# Side-chain replacements in a minibinder against a UspA domain protein

The target was a UspA domain-containing protein from Lactobacillaceae, or possibly one domain of it: MSELNLNIEPLQFKNVVVGVDESEQGYFALANAIHQAKEDDANLIIASVLEMGDLSTIDALHLGVIKEKRAEIEDHLAKYKAYAESQGTKHVSTIFADGAKAGEALLQEVVPKVHADLIIVGAHSRDGFWESLGSQAAYIARHAKISSMVARKAN

The starting design was a 67-residue minibinder: SNYGEKKVTPEDRKIYKKEVEKLIREHGLYEEAKHYLEEAEKALIQGDLHKLAYNAAKFVLAVLDAQ

Co-folded model of the target and the binder:
Amino acid sequence: MSELNLNIEPLQFKNVVVGVDESEQGYFALANAIHQAKEDDANLIIASVLEMGDLSTIDALHLGVIKEKRAEIEDHLAKYKAYAESQGTKHVSTIFADGAKAGEALLQEVVPKVHADLIIVGAHSRDGFWESLGSQAAYIARHAKISSMVARKAN
Amino acid sequence: SNYGEKKVTPEDRKIYKKEVEKLIREHGLYEEAKHYLEEAEKALIQGDLHKLAYNAAKFVLAVLDAQ
């Protein structure tokens, strides 16, 4: 009779990245990242991505619009950080990133930069379908070389 | 397609050039930002709106990052 080998230990995460946008799933991802960072006494890195693939031609020619979009994202990141601190998270930082797609920017730029060992994202973005896994969350789940969580509110 | 796409007007070009000059005057022009500006100007001449949009946005972000 073979015995199971269950002499295993969980990973205590040290650097948790959460990708956040202004959506219910994004906020749920943030809440779960705060919980995880508090449980592990980890650094929480709150990241938001300006997706370059969605820029209109007119927006790009009006350079002030890009500056305003970045300023808006930085303002939201500051508020997310303040919220995380108010919930008892000890070590919180923020990162603005840009890229054609949010999932790729998070995995290729943010995760290596902060030496993340966990990435958390919402099941879909602000513009995603409510009933399906968003393309960026699917990209993260498929391509992350670290632990990942696709946060989804249960029914 | 031409239908549903906006064209770059002479006024849009004037605004773009004024904003580029302003950003350079306020923040300086460093190697990364210079690269994106050169690619954006090339794309503008070629009428390649996709490359223009991408490189113009990267130029702004690179200028802001240099601070």
């Amino acid at each position: 009779m073979s015995e199971l080998n269950l002499n295993i230990e969980p990973l205590q995460f040290k650097n948790v990245v959460v990708g956040v946008d202004e959506s219910e799933q994004g906020y749920f991802a943030l809440a779960n990242a705060i919980h995880q960072a508090k449980e592990d006494d980890a650094n929480l890195i709150i990241a938001s991505v300006l997706e370059m693939g969605d820029l209109s031609t007119i927006d790009a020619l009006h350079l002030g619009v890009i500056k305003e979009k970045r300023a808006e994202i930085e303002d939201h990141l500051a508020k997310y950080k303040a919220y995380a601190e108010s919930q008892g998270t000890k070590h919180v930082s923020t990162i603005f990133a840009d890229g054609a797609k949010a999932g790729e920017a998070l995995l290729q730029e943010v995760v290596p930069k902060v030496h993340a060992d966990l990435i958390i994202v919402g099941a879909h973005s602000r513009d995603g379908f409510w009933e399906s896994l968003g393309s960026q969350a699917a990209y993260i789940a498929r391509h992350a070389k670290i632990s990942s969580m696709v946060a989804r509110k249960a029914n | 397609s031409n239908y549903g796409e906006k064209k770059v007007t002479p006024e849009d070009r004037k605004i773009y050039k004024k904003e580029v000059e302003k950003l350079i005057r306020e923040h300086g022009l460093y190697e990364e930002a210079k690269h994106y500006l050169e690619e954006a100007e090339k794309a503008l001449i070629q009428g390649d709106l996709h490359k223009l949009a991408y490189n113009a946005a990267k130029f702004v972000l690179a200028v802001l990052d240099a601070q």

The site centred on a largely helical stretch of the target, where Met52, Leu61, Leu63 and Ile66 offered a hydrophobic surface. Lys67 and Arg70 lay nearby, along with a strand carrying Phe96 and Asp98. The binder met this surface with its first and third helices.

All structures and changes in binding described here came from computation, not from experiment. Each variant was built on, and compared with, the best design so far, called the incumbent.

## Leu61 to Met

Binder Leu61, in the third helix, lay against target Met52, Ile66, Arg70, Phe96 and Asp98. With Met in its place the variant ranked far higher and became the incumbent.

Met61 kept target Ile66, Arg70 and Phe96 as neighbours, and the binder shifted. Its Asp12 gained a hydrogen bond to target Thr57 and its Ile15 reached target Thr57 and Ile58, while some contacts with target Leu61, His62 and Leu63 disappeared. The flexible, unbranched methionine may have let the whole binder settle more comfortably.

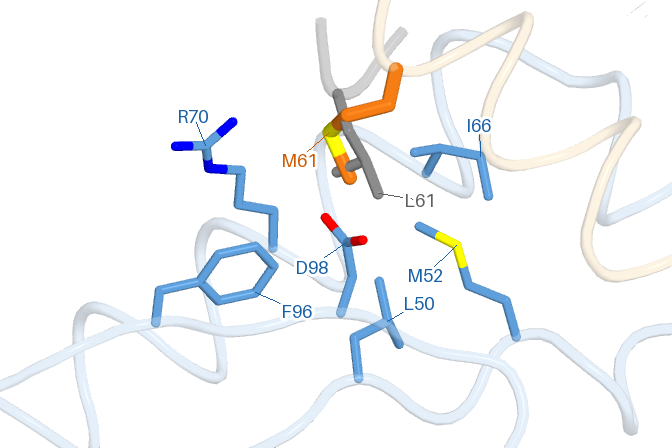
Binder Leu61 to Met, with the old side chain in gray, the new one in orange, and target residues including Met52, Ile66, Arg70 and Phe96 in blue. Each close-up shows one of several predicted models, with close polar atoms joined by dashes; the text goes by what most predictions agree on, which may be fewer bonds.

## Asp12 to Tyr, Ala56 to Asp and Met61 to Asp

Binder Asp12 hydrogen-bonded to target Thr57, Ala56 touched target Leu61, and Met61 sat against target Ile66, Arg70 and Phe96. Together, the replacements were predicted to impair binding severely.

The variant could not be placed reliably on the target. Burying carboxylates against hydrophobic residues is costly and was a plausible cause, although no replacement was tested alone.

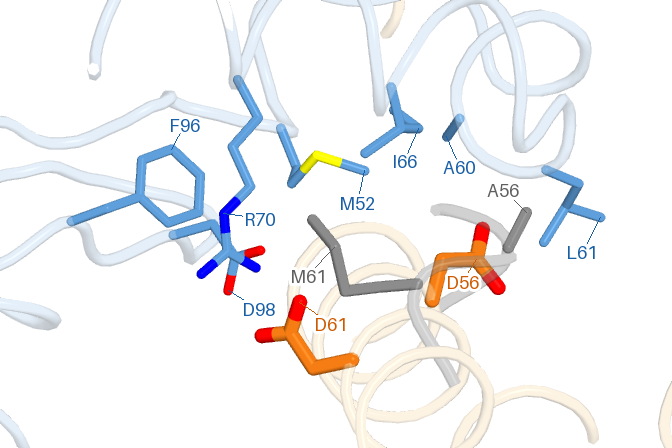
Binder Met61 to Asp and Ala56 to Asp, with target Leu61, Ile66, Arg70 and Phe96.

## Val60 to Thr

In the binder's third helix, Val60 contacted target Leu61, Leu63 and Ile66. The Thr variant ranked higher, and the replacement was carried forward.

Thr60 retained those contacts and added a hydrogen bond to the backbone of target Ala60. Threonine has nearly the shape of valine, with a hydroxyl replacing a methyl, so it probably supplied a polar anchor at little cost in fit. Elsewhere, binder His50 lost a backbone hydrogen bond with target Gly53, and binder Leu64 lost touch with target Ile66.

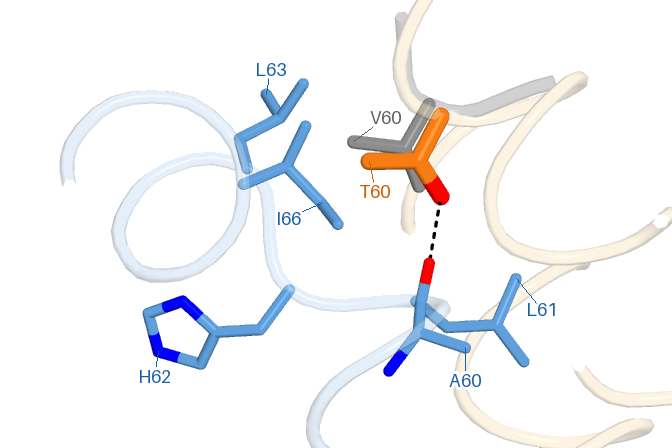
Binder Val60 to Thr beside target Ala60, Leu61, Leu63 and Ile66.

## His50 to Phe, Ala57 to Gly and Leu64 to Ile

Along the same binder helix, His50 touched target Gly53, Ala100 and Lys101, Ala57 met target Met52 and Ala60, and Leu64 rested on target Lys67. The combination was predicted to improve binding, and all three replacements entered the incumbent.

Phe50 had the same neighbours as histidine, Gly57 only grazed its partners, and binder Lys58 lost contact with target Met52. Ile64 reached target Leu63 and Ile66 as well as Lys67. That broader hydrophobic contact could have helped, but the gain belonged to the set as a whole.

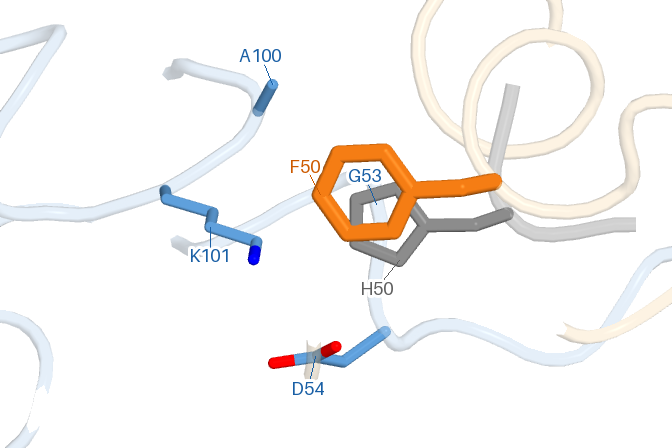
Binder His50 to Phe near target Gly53, Asp54, Ala100 and Lys101.

## Ile15 to Leu, Phe50 to Arg and Gly57 to Lys

Binder Ile15 leaned on target Thr57 and Ile58, Phe50 covered target Gly53, Ala100 and Lys101, and Gly57 lay close to target Met52 and Ala60. This variant ranked far lower.

No dependable bound arrangement emerged. Lysine may have lacked room where glycine had been, and arginine may have been repelled by target Lys101, but these effects could not be separated.

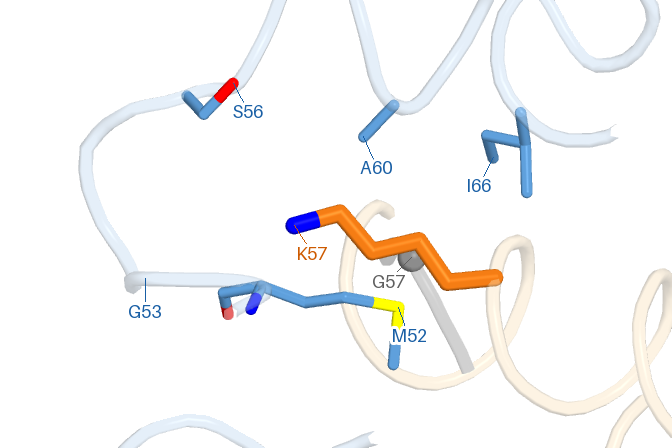
Binder Gly57 to Lys among target Met52, Gly53, Ser56, Ala60 and Ile66.

## Ser1 to Asn

Ser1, at the binder's N-terminus, had no lasting contact with the target. Replacing it with Asn left the ranking essentially unchanged, and the incumbent stayed. Asn1 found no stable partner either, as expected for a position outside the interface.

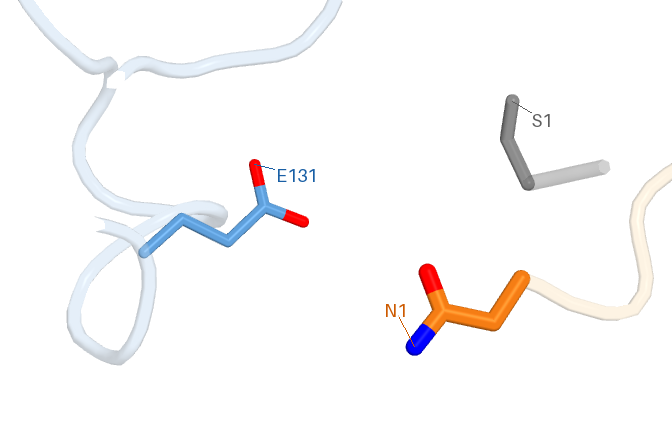
Binder Ser1 to Asn with target Glu131, the old binder superimposed on the new pose.

## Ile15 to Gln

From the binder's first helix, Ile15 contacted target Thr57 and Ile58. Gln here was predicted to impair binding.

Gln15 touched only target Ile58. Binder Asp12 also lost its hydrogen bond to target Thr57, and binder Glu19 its contact with target Ile58. A branched hydrocarbon probably supported this patch better than a flexible polar amide.

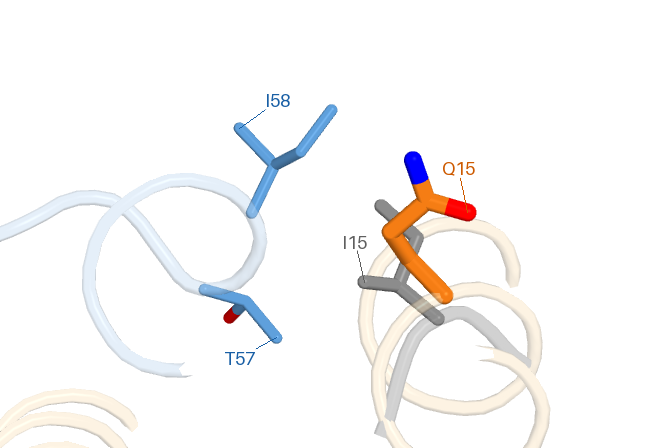
Binder Ile15 to Gln next to target Thr57 and Ile58.

## Asp12 to Thr

Binder Asp12, also in the first helix, formed a hydrogen bond with target Thr57. The Thr variant ranked about level with the incumbent and was not adopted.

Thr12 touched target Thr57 without that bond, while binder Ile15 lost target Thr57 and binder Glu19 lost target Ile58. Since much the same losses accompanied Gln15, the penalty there may have come from the glutamine itself more than from the missing hydrogen bond.

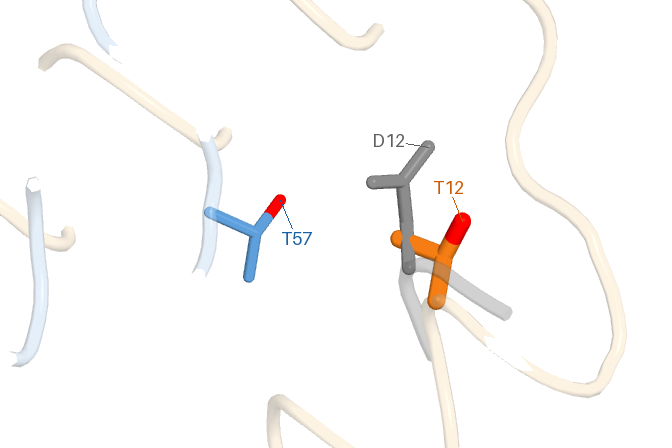
Binder Asp12 to Thr beside target Thr57.

## Leu23 to Met

Leu23 in the binder's first helix rested against target Leu61 and Leu63. Predicted binding hardly moved with Met, so Leu remained. Methionine reached the same residues, suggesting that either hydrophobic side chain could do the job.

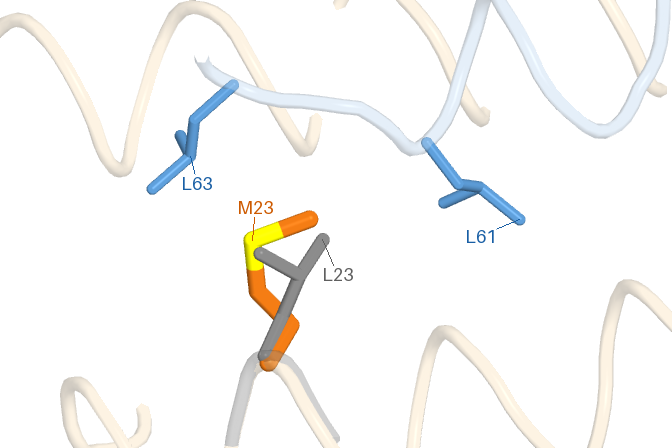
Binder Leu23 to Met with target Leu61 and Leu63.

## Phe50 to Leu

The ring of binder Phe50 lay against target Gly53, Ala100 and Lys101. The Leu variant ranked about the same, and Phe was retained. Leu50 touched only target Gly53, so reaching the target loop at Ala100 and Lys101 apparently added little.

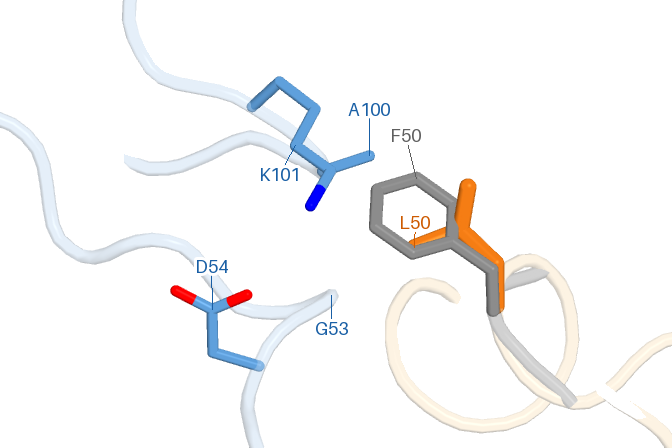
Binder Phe50 to Leu near target Gly53, Ala100 and Lys101.

## Asn2 to Gln

Asn2, in the binder's N-terminal loop, just brushed target Lys101. Lengthening it to Gln made no appreciable difference to the ranking, and the incumbent stood. Gln2 had no persistent target contact, which suggested that the original touch was incidental.

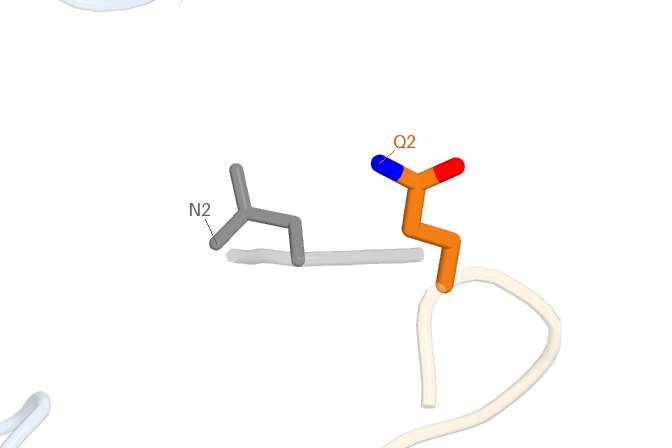
Binder Asn2 to Gln, with the old binder overlaid on the new pose and no target residue near enough to draw.

## Asn2 to Ser, Phe50 to Trp and Ala56 to Leu

Binder Asn2 grazed target Lys101, Phe50 met target Gly53, Ala100 and Lys101, and Ala56 faced target Leu61. With all three replaced, the design ranked lower.

Ser2 had no regular partner, while Trp50 and Leu56 kept their predecessors' neighbours. Binder Tyr16, however, lost contact with target Leu61. The larger Leu56 may have crowded that spot, though a cost from the bulky tryptophan could not be excluded.

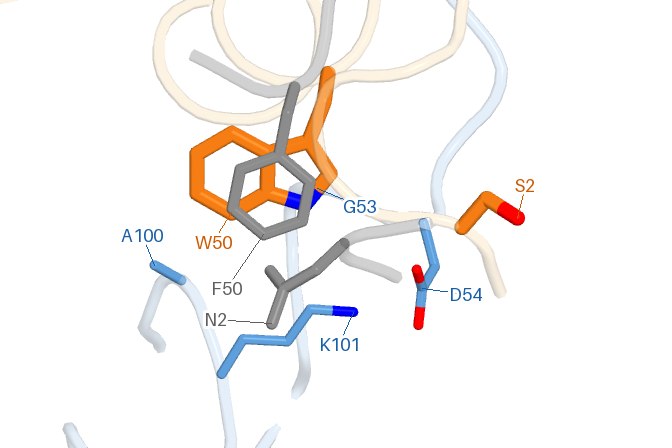
Binder Phe50 to Trp and Asn2 to Ser, with target Gly53, Ala100 and Lys101.

## Phe50 to Ile, Met61 to Phe and Ile64 to Ser

In the incumbent, Phe50 touched target Gly53, Ala100 and Lys101; Met61 nestled among target Met52, Ile66, Arg70 and Phe96; and Ile64 spanned target Leu63, Ile66 and Lys67. These replacements were predicted to impair binding greatly.

Ile50 kept only target Gly53, and Phe61 and Ser64 touched only target Leu63. Binder Asp65 lost its salt bridge to target Arg70, and binder Leu23 and His27 parted from target Leu63. A rigid ring may have fitted poorly in methionine's place, while serine offered little hydrophobic surface.

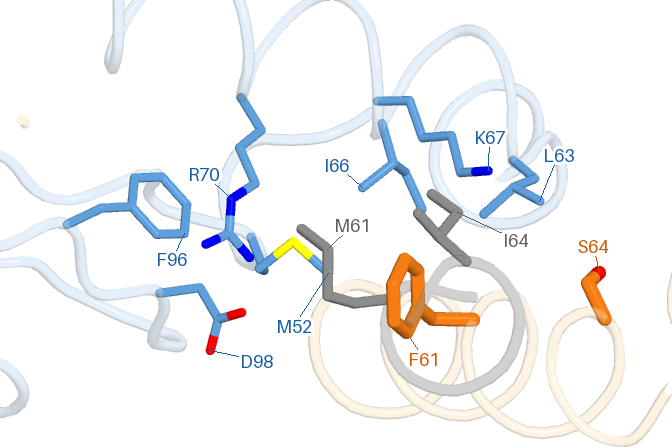
Binder Met61 to Phe and Ile64 to Ser, with target Leu63, Ile66, Lys67, Arg70 and Phe96.

## Ala53 to Glu, Ala56 to Leu and Lys58 to Arg

Binder Ala53 touched target Gly53, and Ala56 touched target Leu61. Binder Lys58 engaged target Asp98 through a salt bridge and a hydrogen bond to its backbone. The variant ranked far lower than the incumbent.

Even so, Glu53 reached target Leu55, Ser56 and Thr57, bonding to the Thr57 backbone, and Arg58 kept target Asp98 while adding a salt bridge to target Glu109. Leu56 still met target Leu61, but binder Tyr16 again lost it. The contacts did not readily explain so large a drop; crowding where the alanines had been was one possibility.

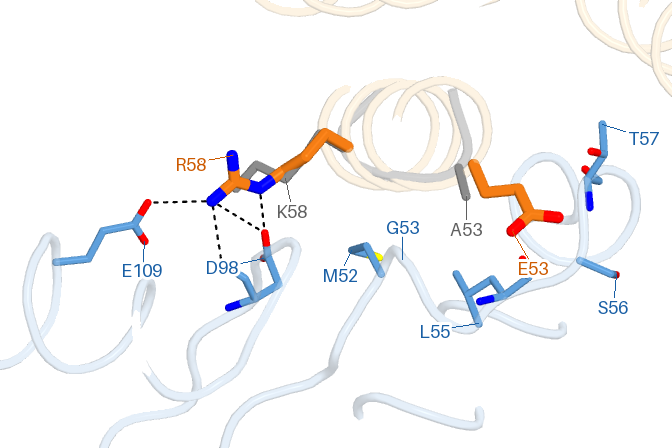
Binder Ala53 to Glu and Lys58 to Arg, with target Leu55, Ser56, Thr57, Asp98 and Glu109.

## Ala56 to Gly

The methyl group of binder Ala56 sat against target Leu61. Removing it was roughly neutral for predicted binding, and Ala stayed. Gly56 made only glancing contact with target Ala60 and Leu61, so smallness may have mattered more here than the methyl itself.

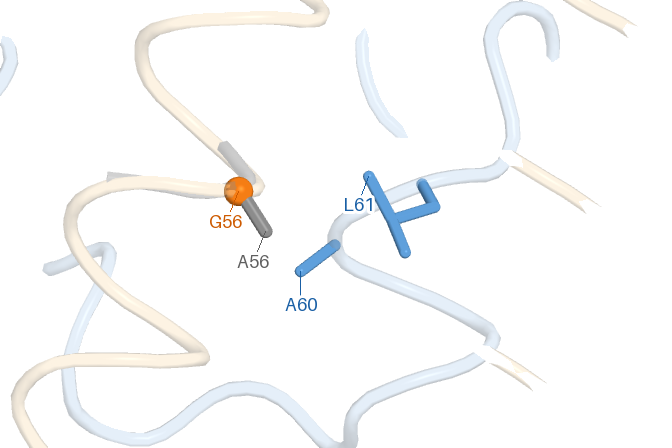
Binder Ala56 to Gly beside target Ala60 and Leu61.

## Tyr54 to Lys, Met61 to Ala and Asp65 to Ile

Binder Tyr54 covered target Met52, Gly99 and Ala100, Met61 contacted target Met52, Ile66, Arg70 and Phe96, and Asp65 paired with target Arg70. A far lower ranking followed.

The binder's position became too uncertain for contacts to be assigned. Removing an aromatic ring, most of the methionine and a salt-bridging charge probably left the third helix too little to hold with, though each replacement's share was unknown.

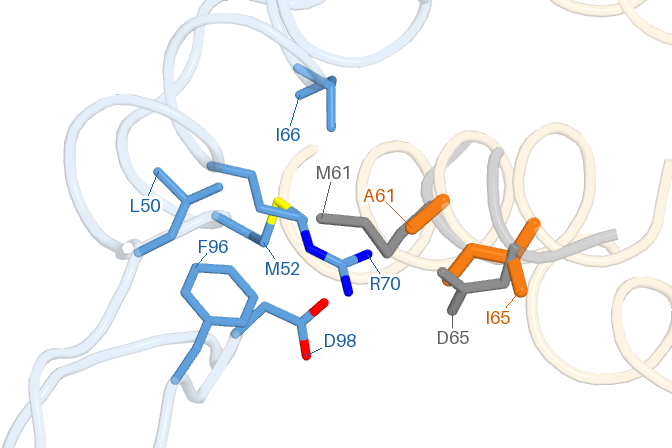
Binder Met61 to Ala and Asp65 to Ile, overlaid on the earlier design's pose, with target Met52, Ile66, Arg70 and Phe96.

## Ile64 to Val

Near the end of the binder's third helix, Ile64 met target Leu63, Ile66 and Lys67. Val ranked on a par with it and was not carried forward. The shorter side chain kept those neighbours, although binder Leu23 lost target Leu63. Either beta-branched hydrophobic residue seemed adequate.

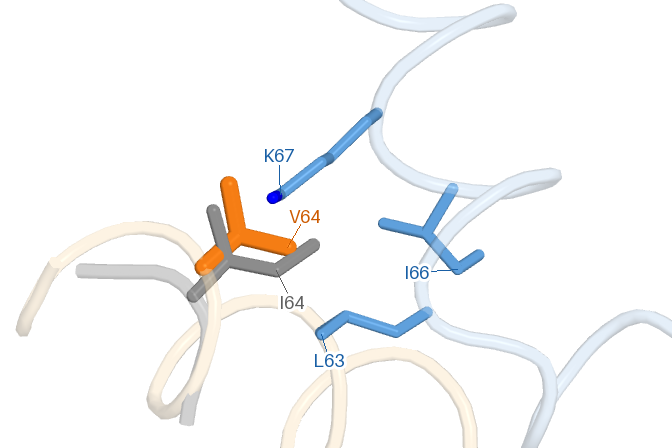
Binder Ile64 to Val with target Leu63, Ile66 and Lys67.

## Tyr16 to Phe

Tyr16 in the binder's first helix lay against target Leu61. Phe was predicted neither to improve nor to impair binding noticeably, leaving the incumbent in place. The contact survived, suggesting that it relied on the ring and had little need of the hydroxyl.

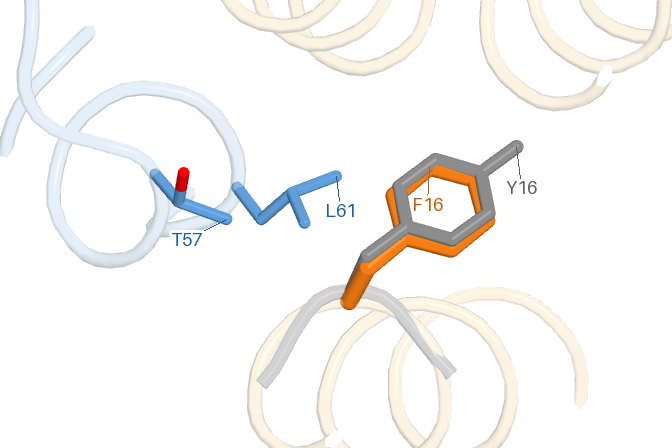
Binder Tyr16 to Phe near target Thr57 and Leu61.

## The final design and what this target wants

The best design carried Leu61 to Met, Val60 to Thr, His50 to Phe, Ala57 to Gly and Leu64 to Ile. It ranked far higher than the start, and its interface was predicted with confidence.

Its sequence was: SNYGEKKVTPEDRKIYKKEVEKLIREHGLYEEAKHYLEEAEKALIQGDLFKLAYNAGKFTMAVIDAQ

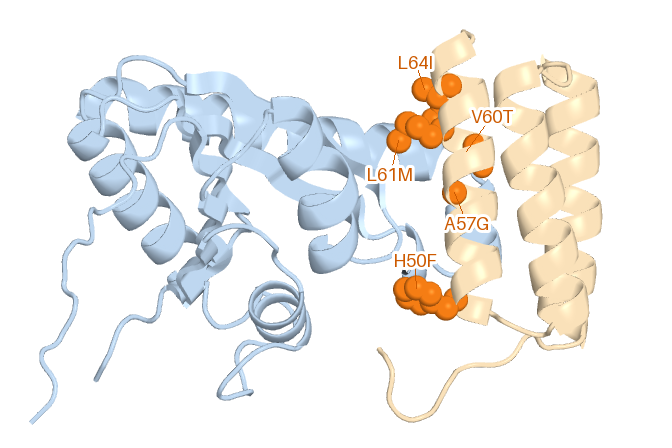
The final complex, with the target in pale blue, the binder in pale orange and side chains that differ from the start as orange spheres.

The predictions favored a third helix fitted closely to the target's hydrophobic surface. The clearest evidence was for a flexible Met at binder position 61, against target Met52, Ile66, Arg70 and Phe96, and for Thr at 60, combining nonpolar contact with a hydrogen bond to the target Ala60 backbone. Nearby on the binder, they favored Ile or Val at 64, Phe or Leu at 50, and small residues at 53, 56 and 57. Binder Tyr54 covered target Met52, while binder Lys58 and Asp65 formed salt bridges with target Asp98 and Arg70, respectively, though none of these was varied alone.

On the binder's first helix, the predictions favored Ile over Gln at 15, facing target Thr57 and Ile58. They accepted Tyr or Phe at 16 and Leu or Met at 23, both against target Leu61. The hydrogen bond from binder Asp12 appeared dispensable, and single replacements at the N-terminus made little difference.

The features to avoid were inferred from combined replacements and were therefore less certain: bulk or charge at binder positions 53, 56 and 57, a charged, tiny or aromatic residue at 61, and a small polar one at 64. Extra hydrogen bonds and salt bridges did not guarantee better predicted binding; the hydrogen bond from Thr60 came with a side chain that preserved the existing shape.